The target is a LuxR C-terminal-related transcriptional regulator from Gammaproteobacteria, possibly just one domain of it.

Target sequence: EHKTLSISWSHYPESALLTHREKEILNKLRIGASNNEIARSLFISENTVKTHLYNLFKKIAVKNRTQAVSWANDNLRR

Starting nanobody, numbered sequentially along the chain: QVQLVESGGGLVQPGGSLRLSCAASGFTSSTGLDGWYRQAPGKQRELVARFIGGGSAKYADSVKGRFTISGDNAKNTVYLQMNSLKPEDTAVYYCNADKWDWDTVEFTPEYWGQGTQVTVSS

All structures and binding outcomes here are computed predictions; none is measured.

## Mutant 1

The Gly32→Gln, Trp100→Phe, Trp102→Thr mutant will presumably show weaker predicted binding than the starting nanobody, which remains the working design. Gln32 gains a hydrogen bond to target Tyr54, but CDR3 loses ground. Trp100 covers target Leu53, Tyr54 and Phe57, whereas Phe100 keeps only Tyr54. Trp102 lies against target His2, Lys50 and Thr51, whereas Thr102 merely grazes Lys50. The smaller side chains probably bury less surface.

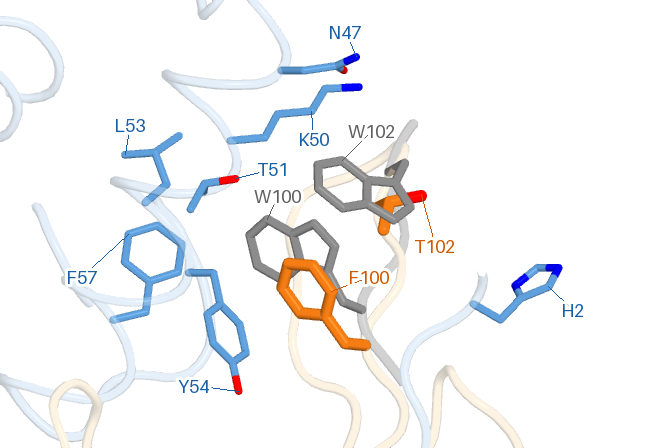
Trp100→Phe and Trp102→Thr near target Lys50, Leu53, Tyr54 and Phe57, with old side chains gray, new ones orange and target residues blue. These views use one predicted model apiece and draw its polar contacts as dashes; a bond that most other predictions lack is treated as absent in the text.

## Mutant 2

The Leu33→Phe, Ala57→Thr, Trp102→Phe mutant is predicted to bind about as well as the working design, and is not kept. Binder positions 33 and 57 make little contact before or after. Phe102 rests against target Asn47 and Lys50, so a smaller ring may partly substitute for tryptophan.

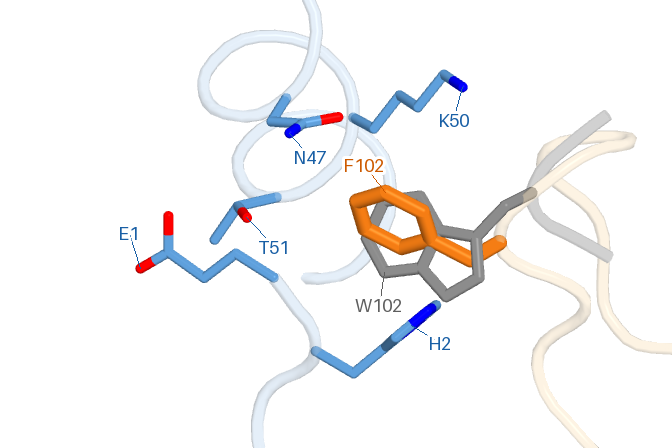
Trp102→Phe near target His2, Asn47, Lys50 and Thr51.

## Mutant 3

Together, Leu33→Phe, Ile52→Leu and Asp98→Gln appear to favor binding in the model, and become part of the working design. The pose shifts, with Phe33 and Leu52 only brushing the target. Gln98 comes just within reach of target Lys63, where Asp98 had no lasting contact. These faint contacts do not explain the gain.

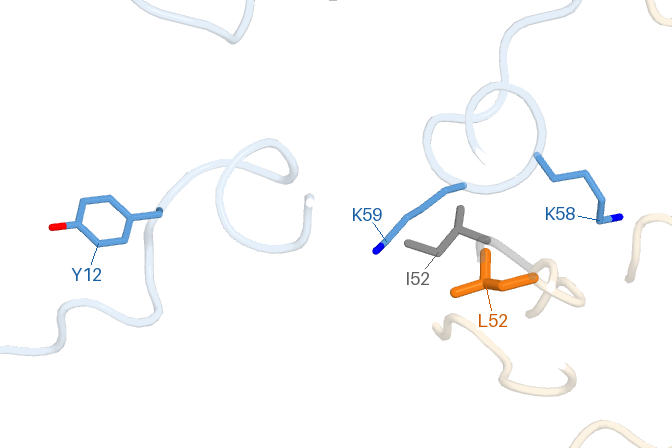
Ile52→Leu near target Lys58 and Lys59.

## Mutant 4

The Phe33→Glu, Trp100→Leu, Val105→Tyr mutant is expected to show weaker binding than the working design. The nanobody docks differently: Glu33 forms a salt bridge with target Lys58, Leu100 lacks the tryptophan's contact with target Leu53, and Tyr105 leaves target Lys50 and Leu53 for Leu29, Asn35 and Arg65. The new contacts apparently cannot replace the original fit.

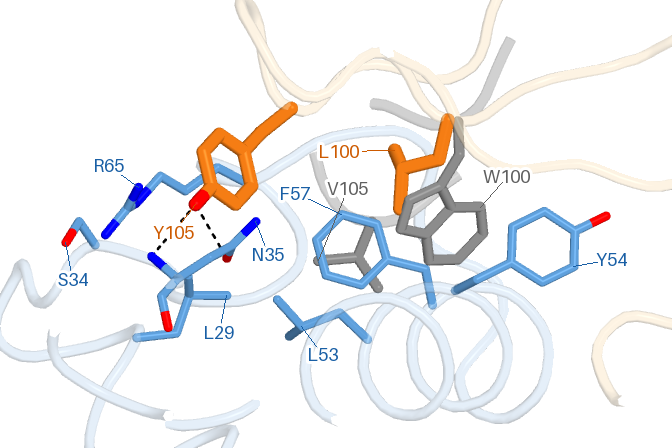
Val105→Tyr and Trp100→Leu near target Asn35, Tyr54 and Arg65, with the old binder overlaid on the new pose.

## Mutant 5

The Arg50→Phe mutant is predicted to bind less avidly than the working design. In CDR2, Arg50 touches target Ala61 and hydrogen-bonds to the backbone of target Lys58, despite that lysine's like charge. A phenyl ring cannot donate this bond and finds no steady partner, which may account for the drop.

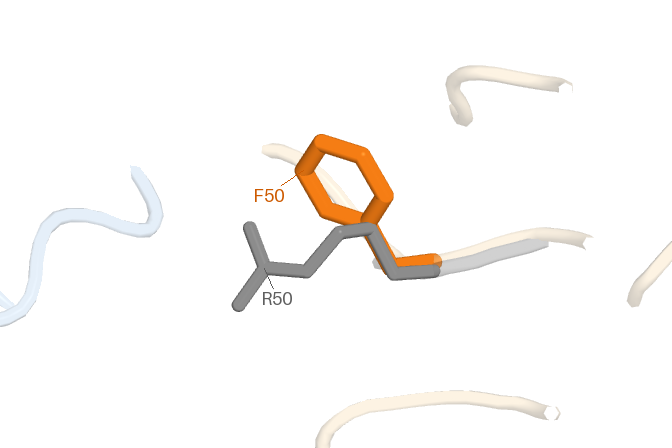
Arg50→Phe, with the old binder overlaid on the new pose and no target residue near enough to draw.

## Mutant 6

Combined, the binder changes Lys58→Asn, Trp100→Asp and Glu110→Gln appear to disfavor predicted binding strongly. No reliable placement emerges, so the new contacts are unknown. Plausibly, aspartate suits the largely hydrophobic patch under Trp100 poorly, while neutral Gln110 cannot keep the salt bridge to target Lys63.

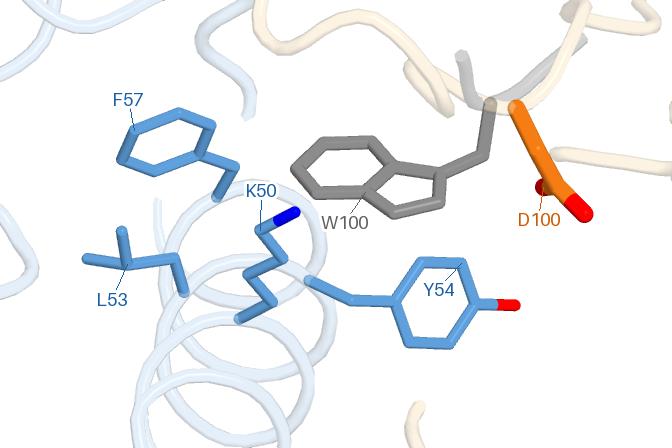
Trp100→Asp near target Leu53, Tyr54 and Phe57, with the mutant overlaid on the earlier pose.

## Mutant 7

With Leu52→Ala, Gly53→Glu and Lys58→Asn, the nanobody shows weaker computed binding than the working design. Binder positions 52 and 53 give up light contacts around target Lys58 and Lys59, and Glu53 makes a backbone hydrogen bond with target Tyr12. CDR2 may be settling into a poorer position.

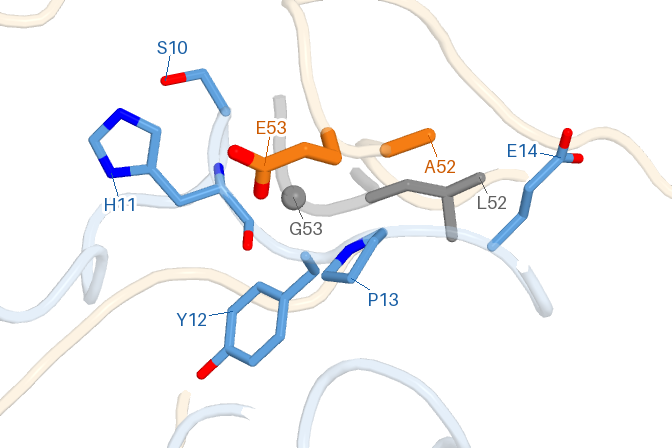
Gly53→Glu and Leu52→Ala near target Ser10 and Tyr12, with the old binder overlaid on the new pose.

## Mutant 8

The Thr31→Ile, Gly32→Lys, Gly55→Leu mutant is expected to bind more avidly than the working design, and replaces it. None of the old residues holds a steady contact. Now Ile31 grazes target Tyr54 and Lys58, Lys32 lies against target Lys63, and Leu55 stays clear. Binder Ser30 also meets target Tyr54, while Arg50 leaves target Ala61. Closer CDR1 packing may help, though no change is isolated.

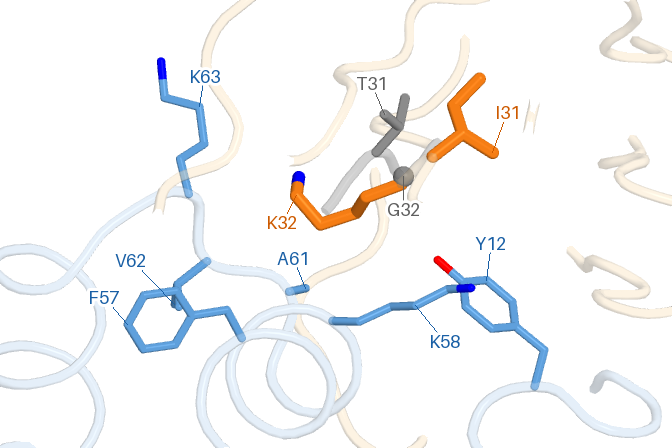
Gly32→Lys and Thr31→Ile near target Lys58 and Lys63, with the old binder overlaid on the new pose.

## Mutant 9

Taken on its own, Ser56→Asp appears binding-neutral in the model and is not carried forward. Serine has no regular partner, and aspartate only skims target Trp9 and Tyr12. Trp102 loses its backbone hydrogen bond to target Lys50 with no evident net cost.

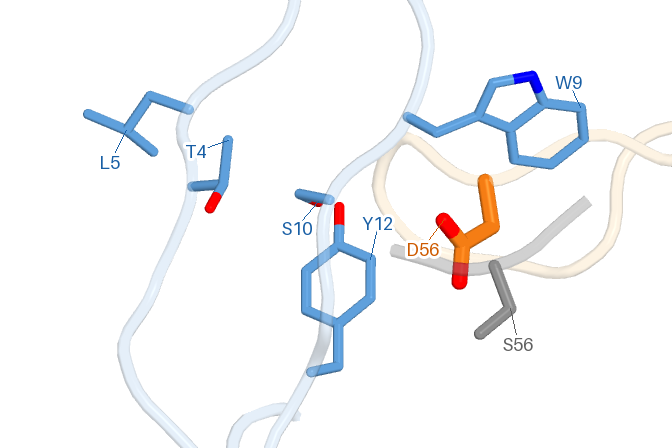
Ser56→Asp near target Trp9 and Tyr12.

## Mutant 10

The Ile31→Val, Leu52→Arg, Phe107→Tyr mutant is predicted to show weaker binding than the working design. Val31 drops the isoleucine's light contacts, and Arg52 only brushes target Ala61. Tyr107 retains the phenylalanine's partners, target Tyr54, Phe57, Lys58 and Lys63, so the contacts reveal no clear cause.

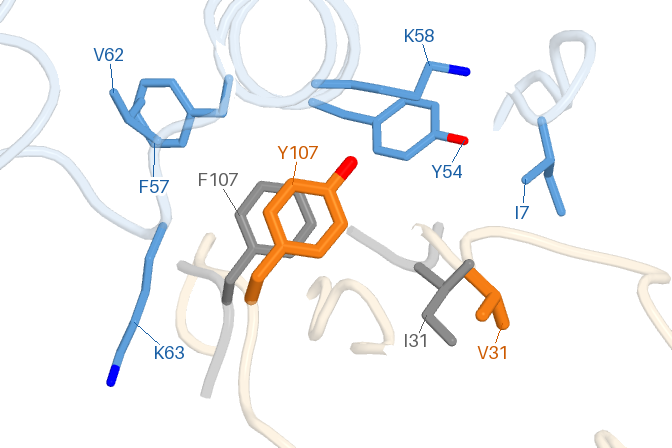
Phe107→Tyr and Ile31→Val near target Tyr54, Phe57, Lys58 and Lys63.

## Mutant 11

The Leu52→Val, Gly53→Thr, Phe107→Trp mutant is expected to bind far less avidly than the working design. Val52 remains peripheral, and Thr53 presses against target Lys59, which glycine only skims. Trp107 keeps the backbone hydrogen bond with target Lys63 but loses target Phe57. Added bulk at 53 or 107 may spoil the fit.

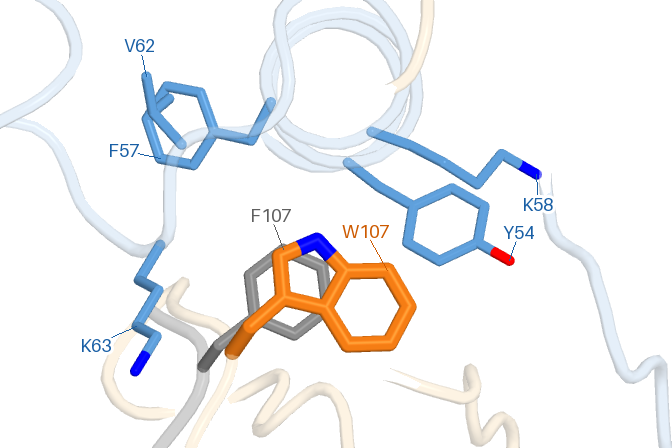
Phe107→Trp near target Tyr54, Phe57, Lys58 and Lys63.

## Mutant 12

By itself, Gly53→Val appears to disfavor predicted binding. Glycine sits lightly beside target Lys59, Ile60 and Ala61, whereas valine contacts target Leu17 and Lys59 in a shifted pose. This spot may need glycine's small size or backbone freedom.

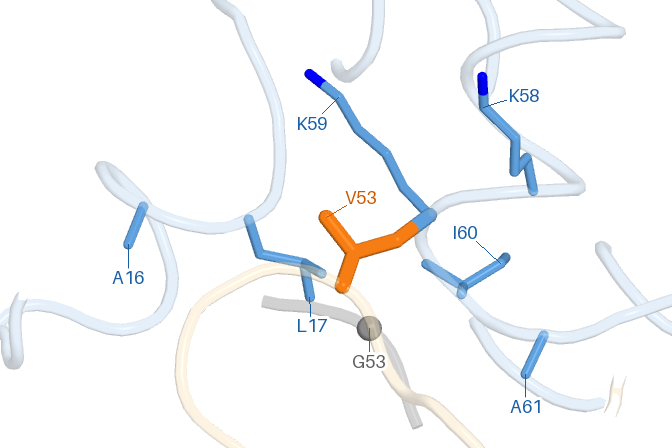
Gly53→Val near target Leu17 and Lys59.

## Mutant 13

The Leu52→Phe, Gly53→Val, Trp100→Val mutant shows far weaker modelled binding than the working design. In a different pose, Phe52 and Val53 move from around target Ala61 toward target Asn55, and Val100 retains only Tyr54 of the tryptophan's target patch. Val53 is already unfavorable alone, and losing the large ring probably compounds this.

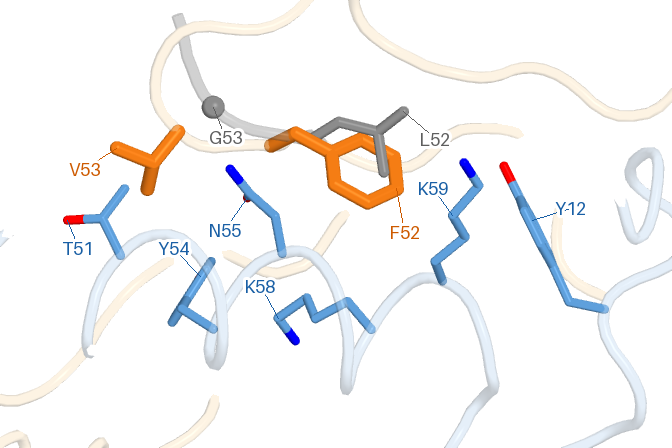
Leu52→Phe and Gly53→Val near target Tyr54, Asn55 and Lys58, with the old binder overlaid on the new pose.

## Mutant 14

The Phe51→Met, Gln98→Leu, Phe107→Tyr mutant is predicted to bind less avidly than the working design. Met51 meets target Trp9 instead of Ala61, and Leu98 lies against target Lys63 as glutamine does. Tyr107 and Ser30 both lose target Tyr54, and binder Arg50 nears the like charge of target Lys63. Any of these could contribute.

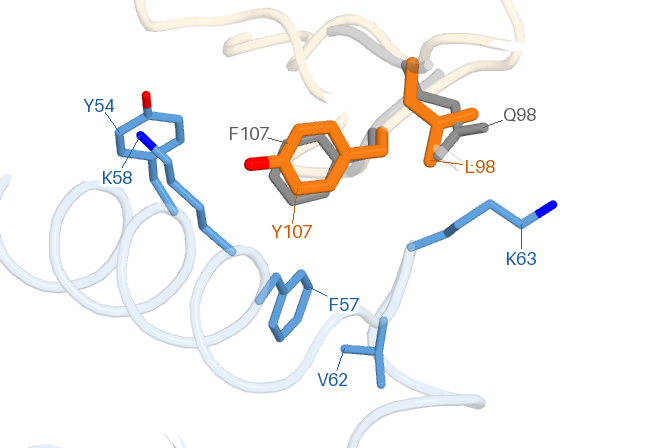
Phe107→Tyr and Gln98→Leu near target Tyr54, Phe57 and Lys63.

## Mutant 15

Alone, Phe51→Met appears to disfavor binding in the model. Either side chain only grazes target Ala61, but the pose shifts and Ser30 again loses target Tyr54. The ring may act indirectly by supporting the nanobody's loops.

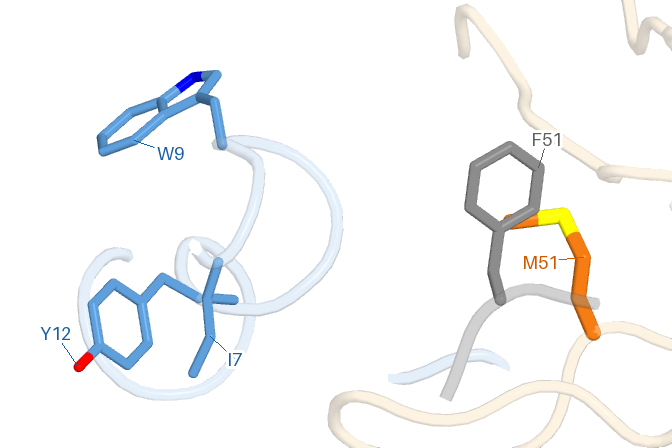
Phe51→Met with target Ile7, Trp9 and Tyr12.

## Mutant 16

The Glu110→Asp mutant is expected to show stronger binding than the working design, and takes its place. By this stage Glu110 no longer holds target Lys63, and Asp110 restores the salt bridge, although Trp102 loses its backbone hydrogen bond to target Lys50. The shorter side chain probably positions the charge better.

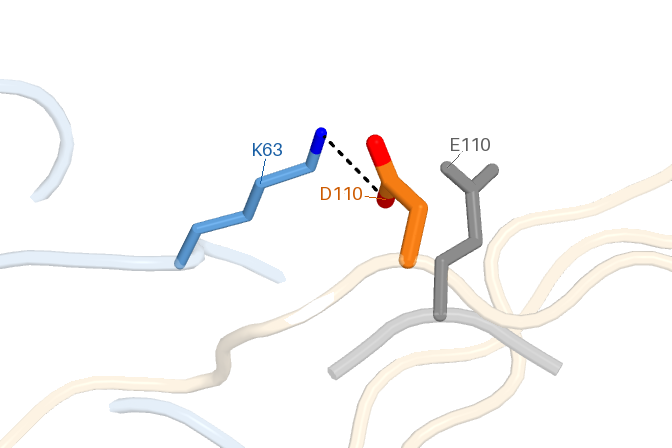
Glu110→Asp beside target Lys63.

## Mutant 17

The Gly53→Arg, Gly54→Phe, Trp102→Leu mutant is predicted to bind far less avidly than the working design. The glycines' light contacts give way to Arg53 against target Ile60 and Trp71, and Phe54 against target Ala16, Leu17 and Lys59. Leu102 just reaches target Lys50, losing Thr51 and Tyr54. Crowding in CDR2 and lost aromatic packing may both matter.

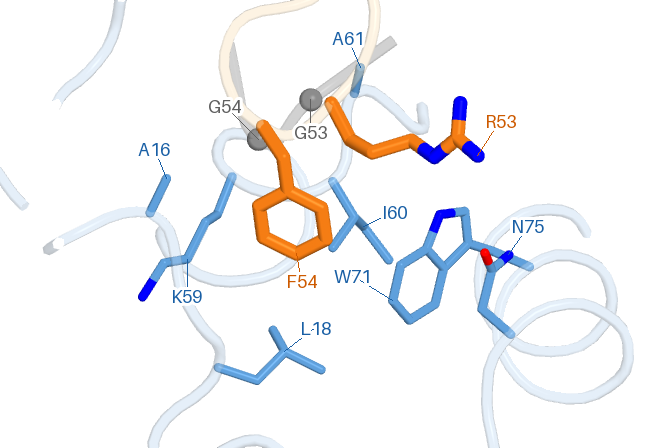
Gly53→Arg and Gly54→Phe near target Ala16, Lys59, Ile60 and Trp71.

## Mutant 18

Taken on its own, Asp110→Leu appears to disfavor predicted binding sharply. Leucine cannot form the salt bridge to target Lys63, and Gln98 loses that lysine too. This supports a need for negative charge here.

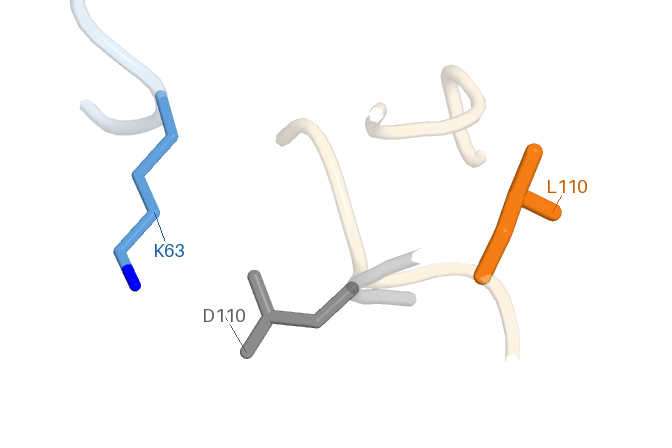
Asp110→Leu near target Lys63.

## What the predictions favor

The best design overall is mutant 16, carrying Thr31→Ile, Gly32→Lys, Leu33→Phe, Ile52→Leu, Gly55→Leu, Asp98→Gln and Glu110→Asp. It is predicted to bind far better than the start, with a confidently modelled interface.

Final sequence: QVQLVESGGGLVQPGGSLRLSCAASGFTSSIKFDGWYRQAPGKQRELVARFLGGLSAKYADSVKGRFTISGDNAKNTVYLQMNSLKPEDTAVYYCNAQKWDWDTVEFTPDYWGQGTQVTVSS

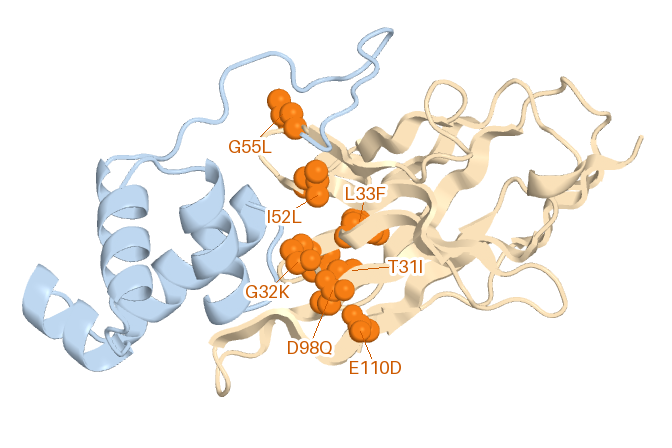
The final complex, with the target pale blue, the binder pale orange and changed side chains as orange spheres.

CDR3 carries the interface. The predictions favor large aromatics against the target's helical face: Trp100 over Leu53, Tyr54 and Phe57, Trp102 (or perhaps phenylalanine) over Lys50, Thr51 and Tyr54, and Phe107 among Tyr54, Phe57, Lys58 and Lys63. Compact Val105 fits against target Lys50 and Leu53. At the edges, Glu106 meets target Asn64 and Leu55 meets target Tyr12. Target Lys63 is held by Gln98, the backbone of Phe107 and, above all, a short acidic side chain at 110.

The predictions argue against a hydrophobic residue at 110, a side chain at Gly53, Arg50→Phe and Phe51→Met. Shrinking Trp100, making 102 non-aromatic and enlarging Val105 or Phe107 also look unfavorable, though these are only tried alongside other changes.